Antibody variants against a TUDOR domain protein from Onygenales

This site posed the problem of gripping a loop with few side chains to hold. Two glycines lay between a glutamine and an isoleucine, with charged residues and a proline-rich stretch nearby, so a binder faced exposed backbone, hydrocarbon and charge within a small area. The target was the hypervirulence associated TUDOR domain-containing protein from Onygenales, and the binder was an antibody Fv. All structures and outcomes described here were predicted by computation, and none was measured.

Target sequence: MPRRRPQTPTPPDLPDPPSGSEKKENYVAGDKVYFVLQGGIEWRTGSISNKTSSTLMAVVIDDETEAEENIRTEYIRLRKP

Starting design: VH: QVQLQESGPGLVKPSETLSLTCTVSGFSKKNLEIHWVRQAPGKGLEWLGVISSRGNTVYNTPFTSRLTISVDTSKNQFSLKLSSVTAADTAVYYCARRELTAFLHWGQGTLVTVSS VL: EIVLTQSPDFQSVTPKEKVTITCRASQSVLTFLHWYQQKPDQSPKLLIKHASKLESGIPSRFSGSGSGTDFTLTINSLEAEDAATYYCQQHFDTLPTFGQGTKLEIK

Computed backbone of the complex, before any changes:
């Protein structure tokens, strides 16, 4: 029998999303979000700039640089006002 | 000016705990990610783990039972402890800051030798 | 774990030649692949980020290309100071990994 897919430890889970945040099916430019940088380990704040692929959104980071990064949609949550 | 500097004992006895400190300056304390990477003599780079400014940690799987990374925000210091060391843990140890996506800033590295 | 395999492990090269180093990922990392240079007794130095973006202060003879699983670092006219070990590194997930390194020597 081929080996079944084992229940191995995954990379450590991200922290819980911030309180009051929600997954949105279709983010649009200007949405205020929490997000995790690709490869990151914690939630940051930013805003949606554009869709870059079927699985990535461009997010402008809330800091003094206003850097824009591509973020996997599974690591994005809508911020409540 | 961003600077990282590793410090700690250069010699550690087998079975004891390796303890290092990374002192960070020239950074905003918000959104810091400090990574630890080591390099055995003549070998490649091996990622050990990361800590965020909020204290969240991720450890490389082989090290989860022996590695502790911590932060002392009052001193701008990030610490690494690796317990039960052997000769295989002899390496240059680096701390590095992740700048968005890549390791832009590295400390100079400190050699730790595990020997009787 | 995402494994990065570099080629070649070692290359002896003549100044002014074009040098190509490859990095292959065991699964797609999109463009979340970076290149570092390490000279003897020095810390790694970031050269290329996001597969192709040259870091500030790095000579324009360095370039990077690729996406997904296949990546290339190119040195278009090798200088003697480029003798070093080169590493690719992915940060697609929370467990970054490095390639095994490619050592370049002059001559």
């Amino acid at each position: 029998m081929p080996r079944r897919r084992p229940q191995t430890p995954t990379p450590p889970d991200l922290p819980d999303p911030p309180s009051g945040s929600e997954k949105k099916e279709n983010y649009v430019a200007g949405d205020k979000v929490y997000f995790v940088l690709q490869g990151g380990i914690e939630w940051r704040t930013g805003s949606i700039s554009n869709k870059t692929s079927s699985t990535l959104m461009a997010v402008v980071i809330d800091d003094e640089t206003e850097a824009e990064e591509n973020i996997r949609t599974e690591y994005i949550r809508l911020r409540k006002p | 000016q961003v600077q990282l500097q590793e410090s700690g004992p250069g010699l550690v006895k087998p079975s004891e705990t390796l303890s290092l400190t990374c002192t960070v300056s020239g950074f905003s304390k918000k959104n810091l990610e400090i990574h630890w990477v080591r390099q055995a003599p003549g070998k490649g780079l091996e990622w050990l783990g990361v800590i965020s400014s909020r204290g969240n940690t991720v450890y490389n799987t082989p090290f989860t039972s022996r590695l502790t990374i911590s932060v002392d925000t009052s001193k701008n210091q990030f610490s690494l402890k690796l317990s039960s060391v052997t000769a295989a843990d002899t390496a240059v140890y680096y701390c590095a800051r992740r700048e968005l996506t890549a390791f832009l800033h590295w400390g100079q590295g400190t050699l730790v030798t595990v020997s009787s | 774990e995402i494994v990065l395999t570099q080629s070649p492990d070692f290359q002896s090269v003549t100044p002014k030649e074009k040098v190509t180093i490859t990095c292959r990922a065991s699964q797609s990392v999109l463009t979340f692949l970076h290149w570092y240079q390490q000279k003897p007794d020095q810390s790694p130095k970031l050269l290329i980020k996001h597969a192709s973006k040259l870091e500030s202060g790095i000579p324009s003879r360095f370039s990077g290309s690729g996406s997904g699983t296949d990546f290339t670092l190119t040195i278009n006219s090798l200088e003697a100071e480029d003798a070093a070990t080169y590493y690719c590194q992915q940060h697609f997930d929370t467990l970054p990994t490095f390639g095994q390194g490619t050592k370049l020597e002059i001559k």

Numbering is sequential along each chain. Binder residues are marked heavy or light, and the rest belong to the target.

The first candidate carried heavy Arg54→Ser in CDR-H2, where the arginine had rested against Glu42 and hydrogen-bonded to the Trp43 backbone. Predicted affinity was essentially unchanged, and the starting design remained the parent. The serine hydrogen-bonded to Glu42, so one polar contact may have stood in for another.

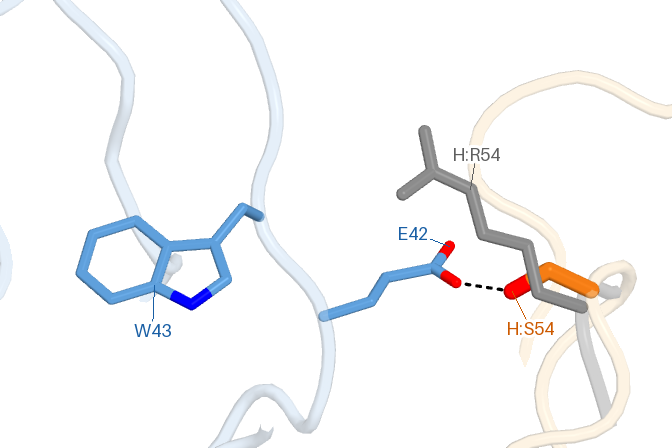
Heavy Arg54→Ser beside Glu42 and Trp43, with the old side chain gray, the new one orange and target residues blue. Throughout, dashed lines are the polar contacts of just the one model drawn; a bond that most other predictions lack is treated as absent in the text.

Heavy Val58→Ser + light Leu95→Trp replaced a valine that lay against Ile41 and a leucine that grazed Pro12. The predicted effect was neutral, and the pair was not kept. The serine only brushed Pro12 and Ile41, while the tryptophan reached Thr10. A loss and a gain may have cancelled, or neither mattered much.

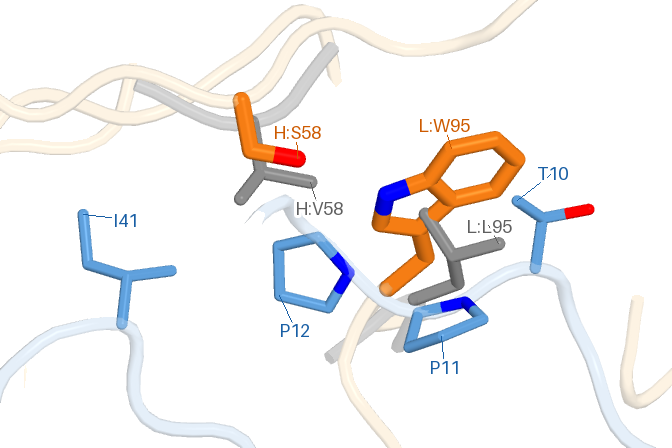
Heavy Val58→Ser + light Leu95→Trp with target Thr10, Pro11, Pro12 and Ile41.

Heavy Arg98→Glu reversed the charge of a CDR-H3 residue that had hydrogen-bonded to the Gln38 backbone. Predicted affinity decreased, so the parent stood. The glutamate made only marginal contact with Gly39, and light Thr94 lost Ile41, although heavy Glu33 gained contacts with Gly40 and Ile41. A carboxylate cannot donate a hydrogen bond to a backbone carbonyl, which probably contributed to the loss.

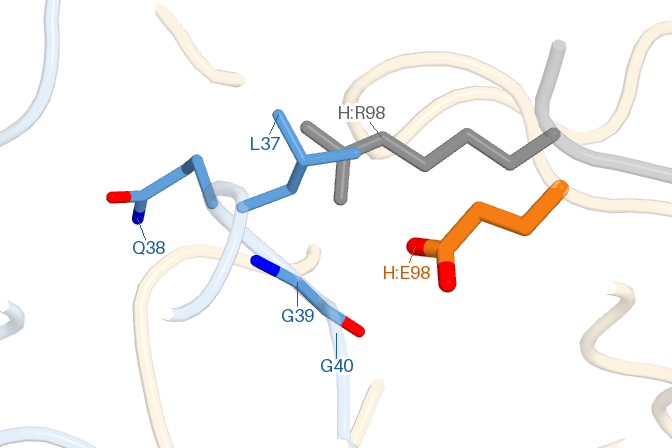
Heavy Arg98→Glu beside the target loop from Leu37 to Gly40.

In heavy Asn56→Val + light Phe92→Val, the asparagine had skimmed Ile41 and Glu42, and the phenylalanine had held Gln38 through packing and a hydrogen bond from its own backbone. Predicted affinity stayed level, and neither change was retained. Heavy Val56 met Ile41 as heavy Val58 left it. Light Val92 lost the packing but kept the hydrogen bond, which apparently did not need the ring.

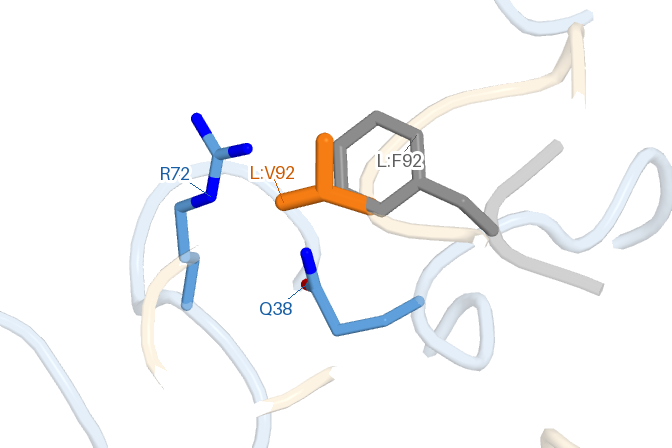
Light Phe92→Val with target Gln38 and Arg72.

Light Thr94→Ser removed a methyl group from a CDR-L3 residue that sat against Ile41. This was neutral in the prediction, and the parent was kept. The serine had only glancing contacts with Pro11, Pro12 and the loop from Gly39 to Ile41, suggesting that the threonine's packing was dispensable in this setting.

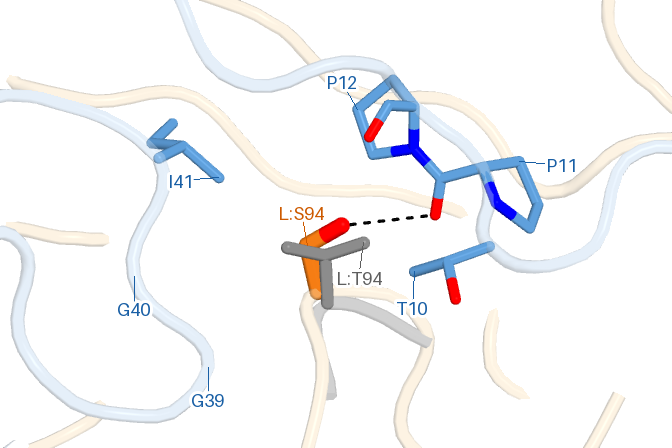
Light Thr94→Ser between target Thr10 to Pro12 and Gly39 to Ile41.

Light His91→Gln + light Thr94→Gln altered the same Ile41 contact, along with a histidine that had lain against Gly39 and hydrogen-bonded to its backbone. Predicted affinity increased, and this candidate became the parent. Light Gln91 scarcely reached Gln38 and Gly39, but light Gln94 kept Ile41 and added hydrogen bonds to the backbones of Asp13 and Gly40. An amide bridging two target segments was a plausible cause, though neither change was tested alone.

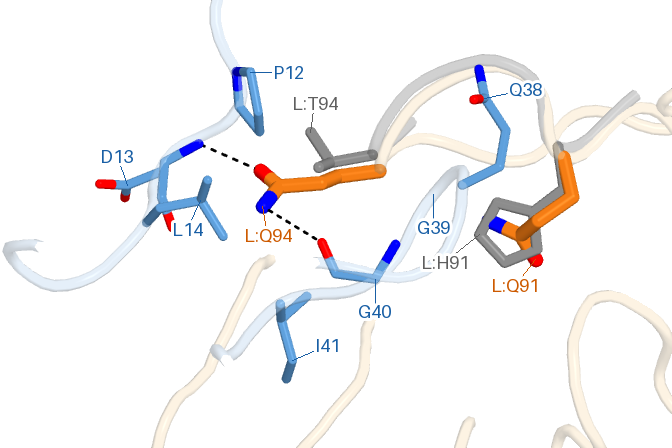
Light His91→Gln + light Thr94→Gln with target Pro12 to Leu14 and Gln38 to Ile41.

Next came heavy Ser52→Asn + light Phe92→Glu + light Gln94→Ala. The serine had touched Ile41 and hydrogen-bonded to Glu42, the phenylalanine's backbone had bonded to Gln38, and the glutamine had bridged Asp13 and Gly40. The predicted effect was negative, and the set was dropped. In a shifted pose, heavy Asn52 and light Glu92 preserved their predecessors' contacts, and the glutamate added a salt bridge to Arg72. Light Ala94 rested on Pro12, and its inability to span the two backbones may have outweighed the new ion pair.

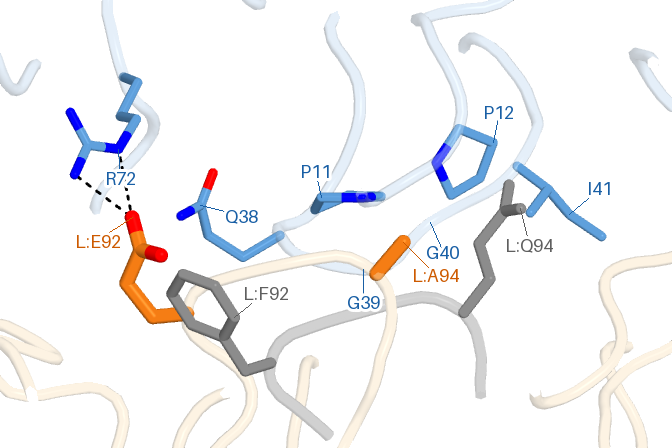
Light Phe92→Glu + light Gln94→Ala with target Pro12, Gln38, Ile41 and Arg72.

Heavy Arg98→Glu + light Asp93→Asn + light Gln94→Ser involved the arginine bonded to Gln38, an aspartate at the fringe of Gly39, and the bridging glutamine. Predicted affinity decreased, leaving the parent in place. The pose moved, the glutamate found no lasting partner, and both new light residues merely grazed the target. Losing backbone hydrogen bonds from both chains was the likely cost, despite a new salt bridge between heavy Glu33 and Arg44.

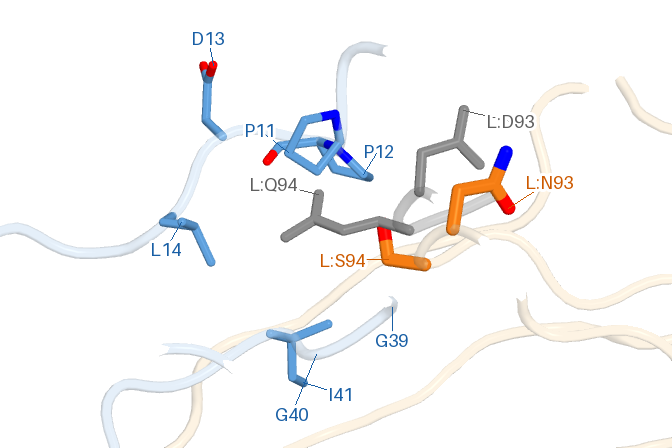
Light Asp93→Asn + light Gln94→Ser with target Pro11 to Leu14 and Gly39 to Ile41.

Light Gln91→Arg + light Gln94→Ser exchanged one glutamine loosely adjoining Gln38 and Gly39 and another holding Asp13, Gly40 and Ile41. The pair had a negative predicted effect and was set aside. Neither replacement made firm contact. Serine was probably too short to form the bridge, and arginine supplied no evident substitute.

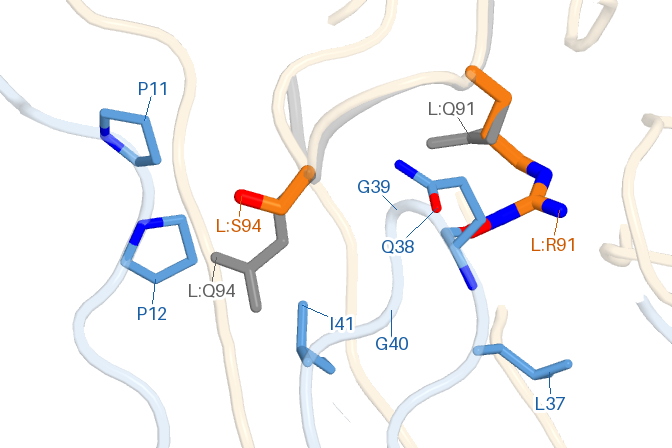
Light Gln91→Arg + light Gln94→Ser near target Pro12 and Leu37 to Ile41, with the old binder laid onto the new pose.

Heavy Asn31→Asp put a charge on a CDR-H1 residue that leaned on Arg44. Predicted affinity hardly moved, and the parent was retained. The aspartate still lay against Arg44 but was also close to Asp63, so repulsion may have offset any attraction.

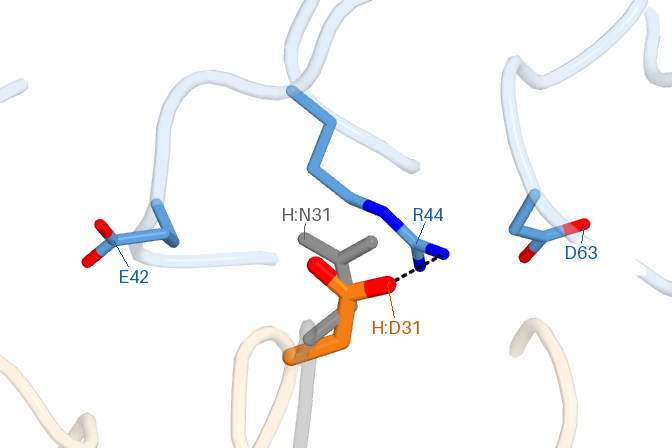
Heavy Asn31→Asp with target Glu42, Arg44 and Asp63.

Heavy Arg54→Ser + light Asp93→Ser removed an arginine that formed a salt bridge with Glu42 in this parent, and an aspartate that brushed Gly39. With a neutral predicted effect, the pair was not carried forward. The pose shifted, heavy Ser54 hydrogen-bonded to Glu42, and light Ser93 stayed peripheral. Glu42 again seemed to accept an uncharged partner.

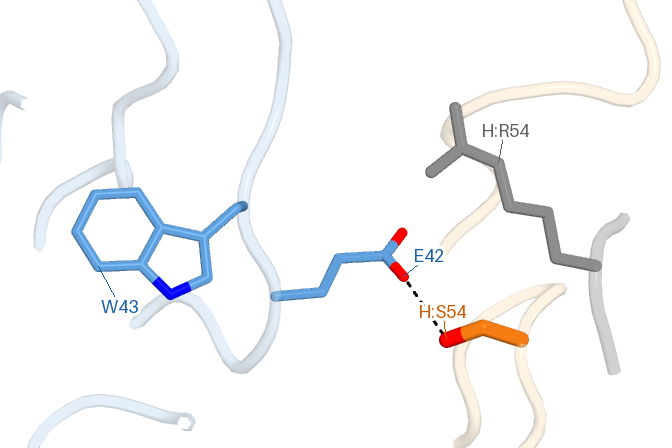
Heavy Arg54→Ser with target Glu42 and Trp43.

Heavy Val50→Leu + heavy Arg98→Tyr + heavy Leu100→Phe changed residues that had contacted, respectively, Ile41, the Gln38 backbone, and Ala67 with Glu69. Predicted affinity decreased, and the parent stayed. In an altered pose, the leucine kept Ile41, the tyrosine kept the Gln38 hydrogen bond while meeting Leu37 and Gly39, and the phenylalanine added Ile61 and Thr65. Heavy Val58 lost Ile41, but the contacts as a whole did not explain the decrease.

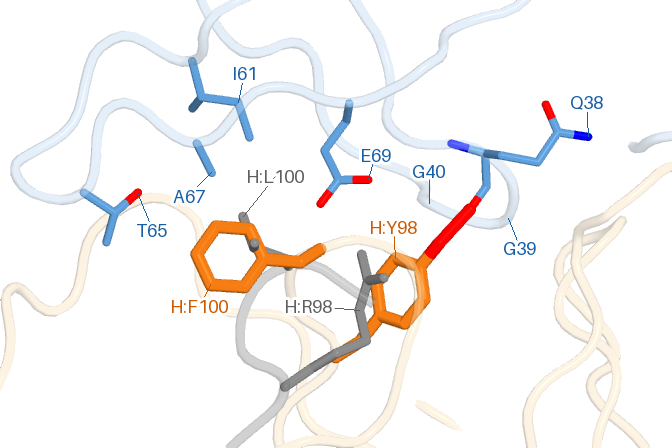
Heavy Arg98→Tyr + heavy Leu100→Phe with target Gln38, Gly39, Ile61, Thr65, Ala67 and Glu69.

In light Phe32→Gln + light Gln91→Asn + light Gln94→Val, the phenylalanine had pressed on Gln38, the first glutamine had skirted Gln38 and Gly39, and the second had linked Asp13 to Gly40. The predicted effect was negative, and none was kept. Light Gln32 still met Gln38, light Asn91 bonded to its backbone, and light Val94 settled on Pro12. Valine could not make the polar bridge, although removing the aromatic ring may also have mattered.

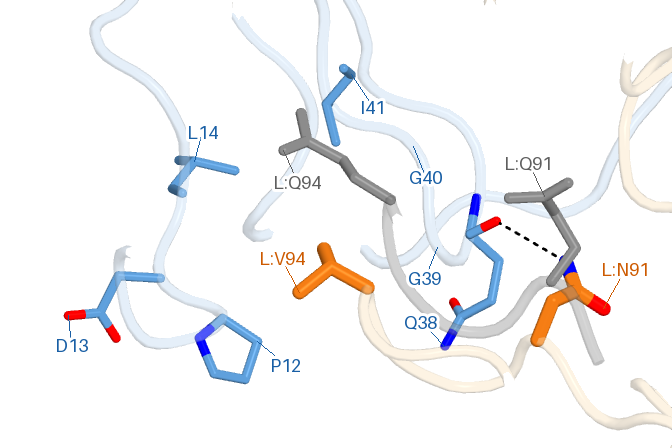
Light Gln91→Asn + light Gln94→Val with target Pro12 to Leu14 and Gln38 to Ile41.

Heavy Asn31→Gly + heavy Arg98→Glu + light Gln94→Ser replaced the partners of Arg44, of the Gln38 backbone, and of Asp13, Gly40 and Ile41. Predicted affinity decreased sharply, and the candidate was discarded. No reliable binding arrangement emerged, so new contacts could not be assigned. Weakening several attachment points at once may have left too little to position the antibody.

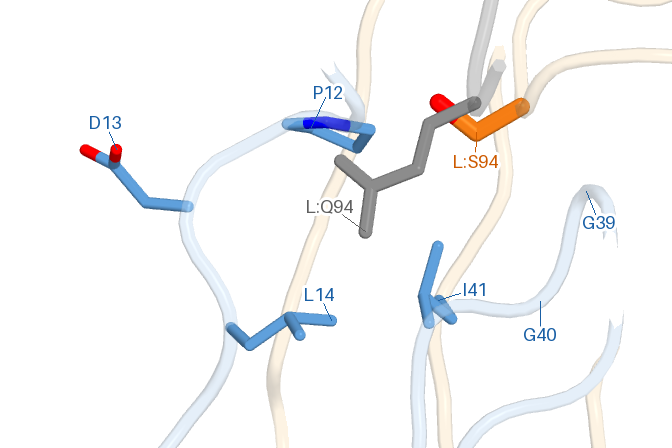
Light Gln94→Ser with target Pro12 to Leu14 and Gly39 to Ile41.

Heavy Asn31→Gln + heavy Glu33→Tyr altered CDR-H1 where it lay against Arg44 and Ile41, respectively. Predicted affinity was about the same, and the parent continued. The glutamine made no stable contact, whereas the tyrosine covered Ile41 and Glu42 and hydrogen-bonded to the latter. As the pose shifted, heavy Arg98 moved its hydrogen bond from the backbone of Gln38 to that of Gly39. Gains and losses apparently balanced.

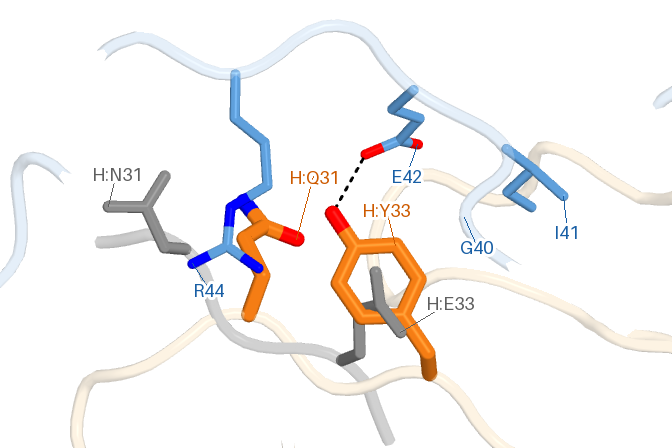
Heavy Asn31→Gln + heavy Glu33→Tyr with target Gly40, Ile41, Glu42 and Arg44.

Heavy Asn56→Arg lengthened a CDR-H2 residue that hydrogen-bonded to Glu42 in this parent. The predicted effect was positive, making this the new parent. The arginine lay across Pro15 and Ile41, and heavy Glu33 gained a hydrogen bond to the Ile41 backbone, while heavy Arg54 lost its salt bridge. Valine at the same position had reached Ile41 in a neutral pair, so the longer reach to the proline-rich stretch may have made the difference.

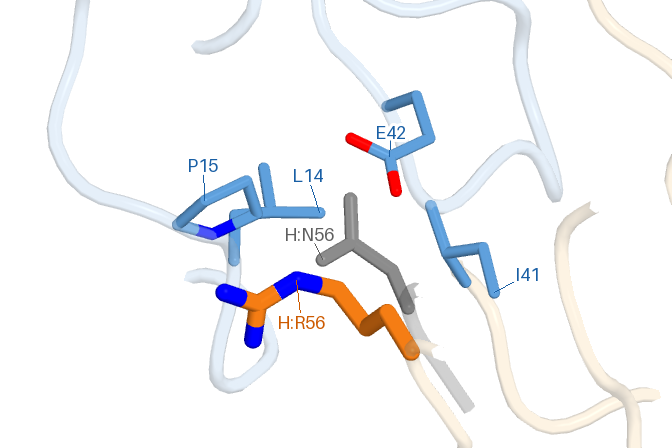
Heavy Asn56→Arg with target Leu14, Pro15, Ile41 and Glu42.

Light Gln91→His + light Gln94→Thr + light Pro96→Asn restored two starting residues and replaced a proline with no persistent target contact. In this parent, light Gln91 rested on Gly39, and light Gln94 touched Pro12 and Ile41 without its earlier hydrogen bonds. Predicted affinity increased, and all three changes were kept. The histidine lay against Gln38 and made a backbone-to-backbone hydrogen bond with Gly39, the threonine held Ile41, and the asparagine just reached Gly39. With the bridge already absent, glutamine may have been cheap to lose, and removing proline may have let CDR-L3 settle differently, but the contributions were not separated.

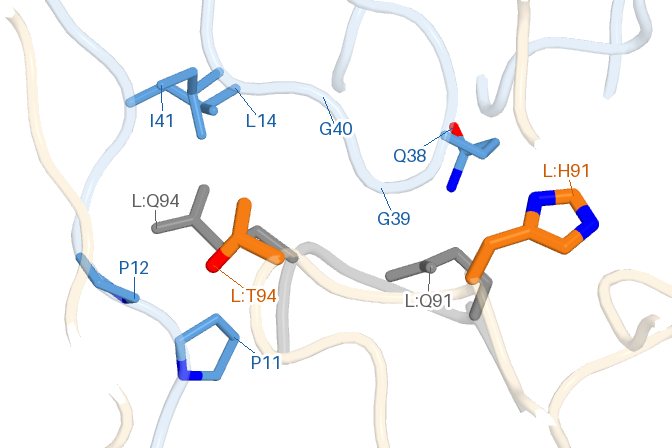
Light Gln91→His + light Gln94→Thr with target Pro11, Pro12, Leu14 and Gln38 to Ile41.

That candidate was the best overall, with a large increase in predicted affinity over the start and a confidently modelled interface. It differed from the start only by heavy Asn56→Arg + light Pro96→Asn.

Final design: VH: QVQLQESGPGLVKPSETLSLTCTVSGFSKKNLEIHWVRQAPGKGLEWLGVISSRGRTVYNTPFTSRLTISVDTSKNQFSLKLSSVTAADTAVYYCARRELTAFLHWGQGTLVTVSS VL: EIVLTQSPDFQSVTPKEKVTITCRASQSVLTFLHWYQQKPDQSPKLLIKHASKLESGIPSRFSGSGSGTDFTLTINSLEAEDAATYYCQQHFDTLNTFGQGTKLEIK

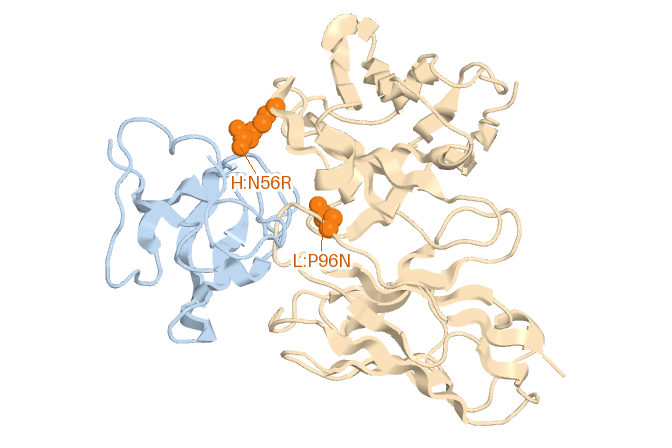
The final complex, with the target pale blue, the binder pale orange and side chains that differ from the start as orange spheres.

Taken together, the predictions favored a binder that hydrogen-bonded to the backbone from Gln38 to Ile41 and surrounded the Ile41 side chain. In the final design, heavy Arg98, light His91 and heavy Glu33 supplied those bonds, while compact side chains at heavy 50, 52 and 58 and light 94 helped enclose the isoleucine. Heavy 56 favored the long arginine, which also reached Pro15 and the Asp13 backbone. Around this center, Glu42 and Glu69 took polar partners in heavy Ser52 and light His50, heavy Leu100 covered Ala67, and light Phe32 and Phe92 lay against Arg72.

CDR-L3 was best judged as a unit, and the predictions favored light His91, Thr94 and Asn96 together. Where light Gln94 bridged two target segments, every candidate that shortened it lost predicted affinity, though always alongside other changes. Heavy 31 and 54 tolerated polar substitutions without benefit. The clearest thing to avoid was glutamate at heavy 98. The combination of larger hydrophobic and aromatic residues at heavy 50, 98 and 100 was also disfavored, even though it touched more of the target.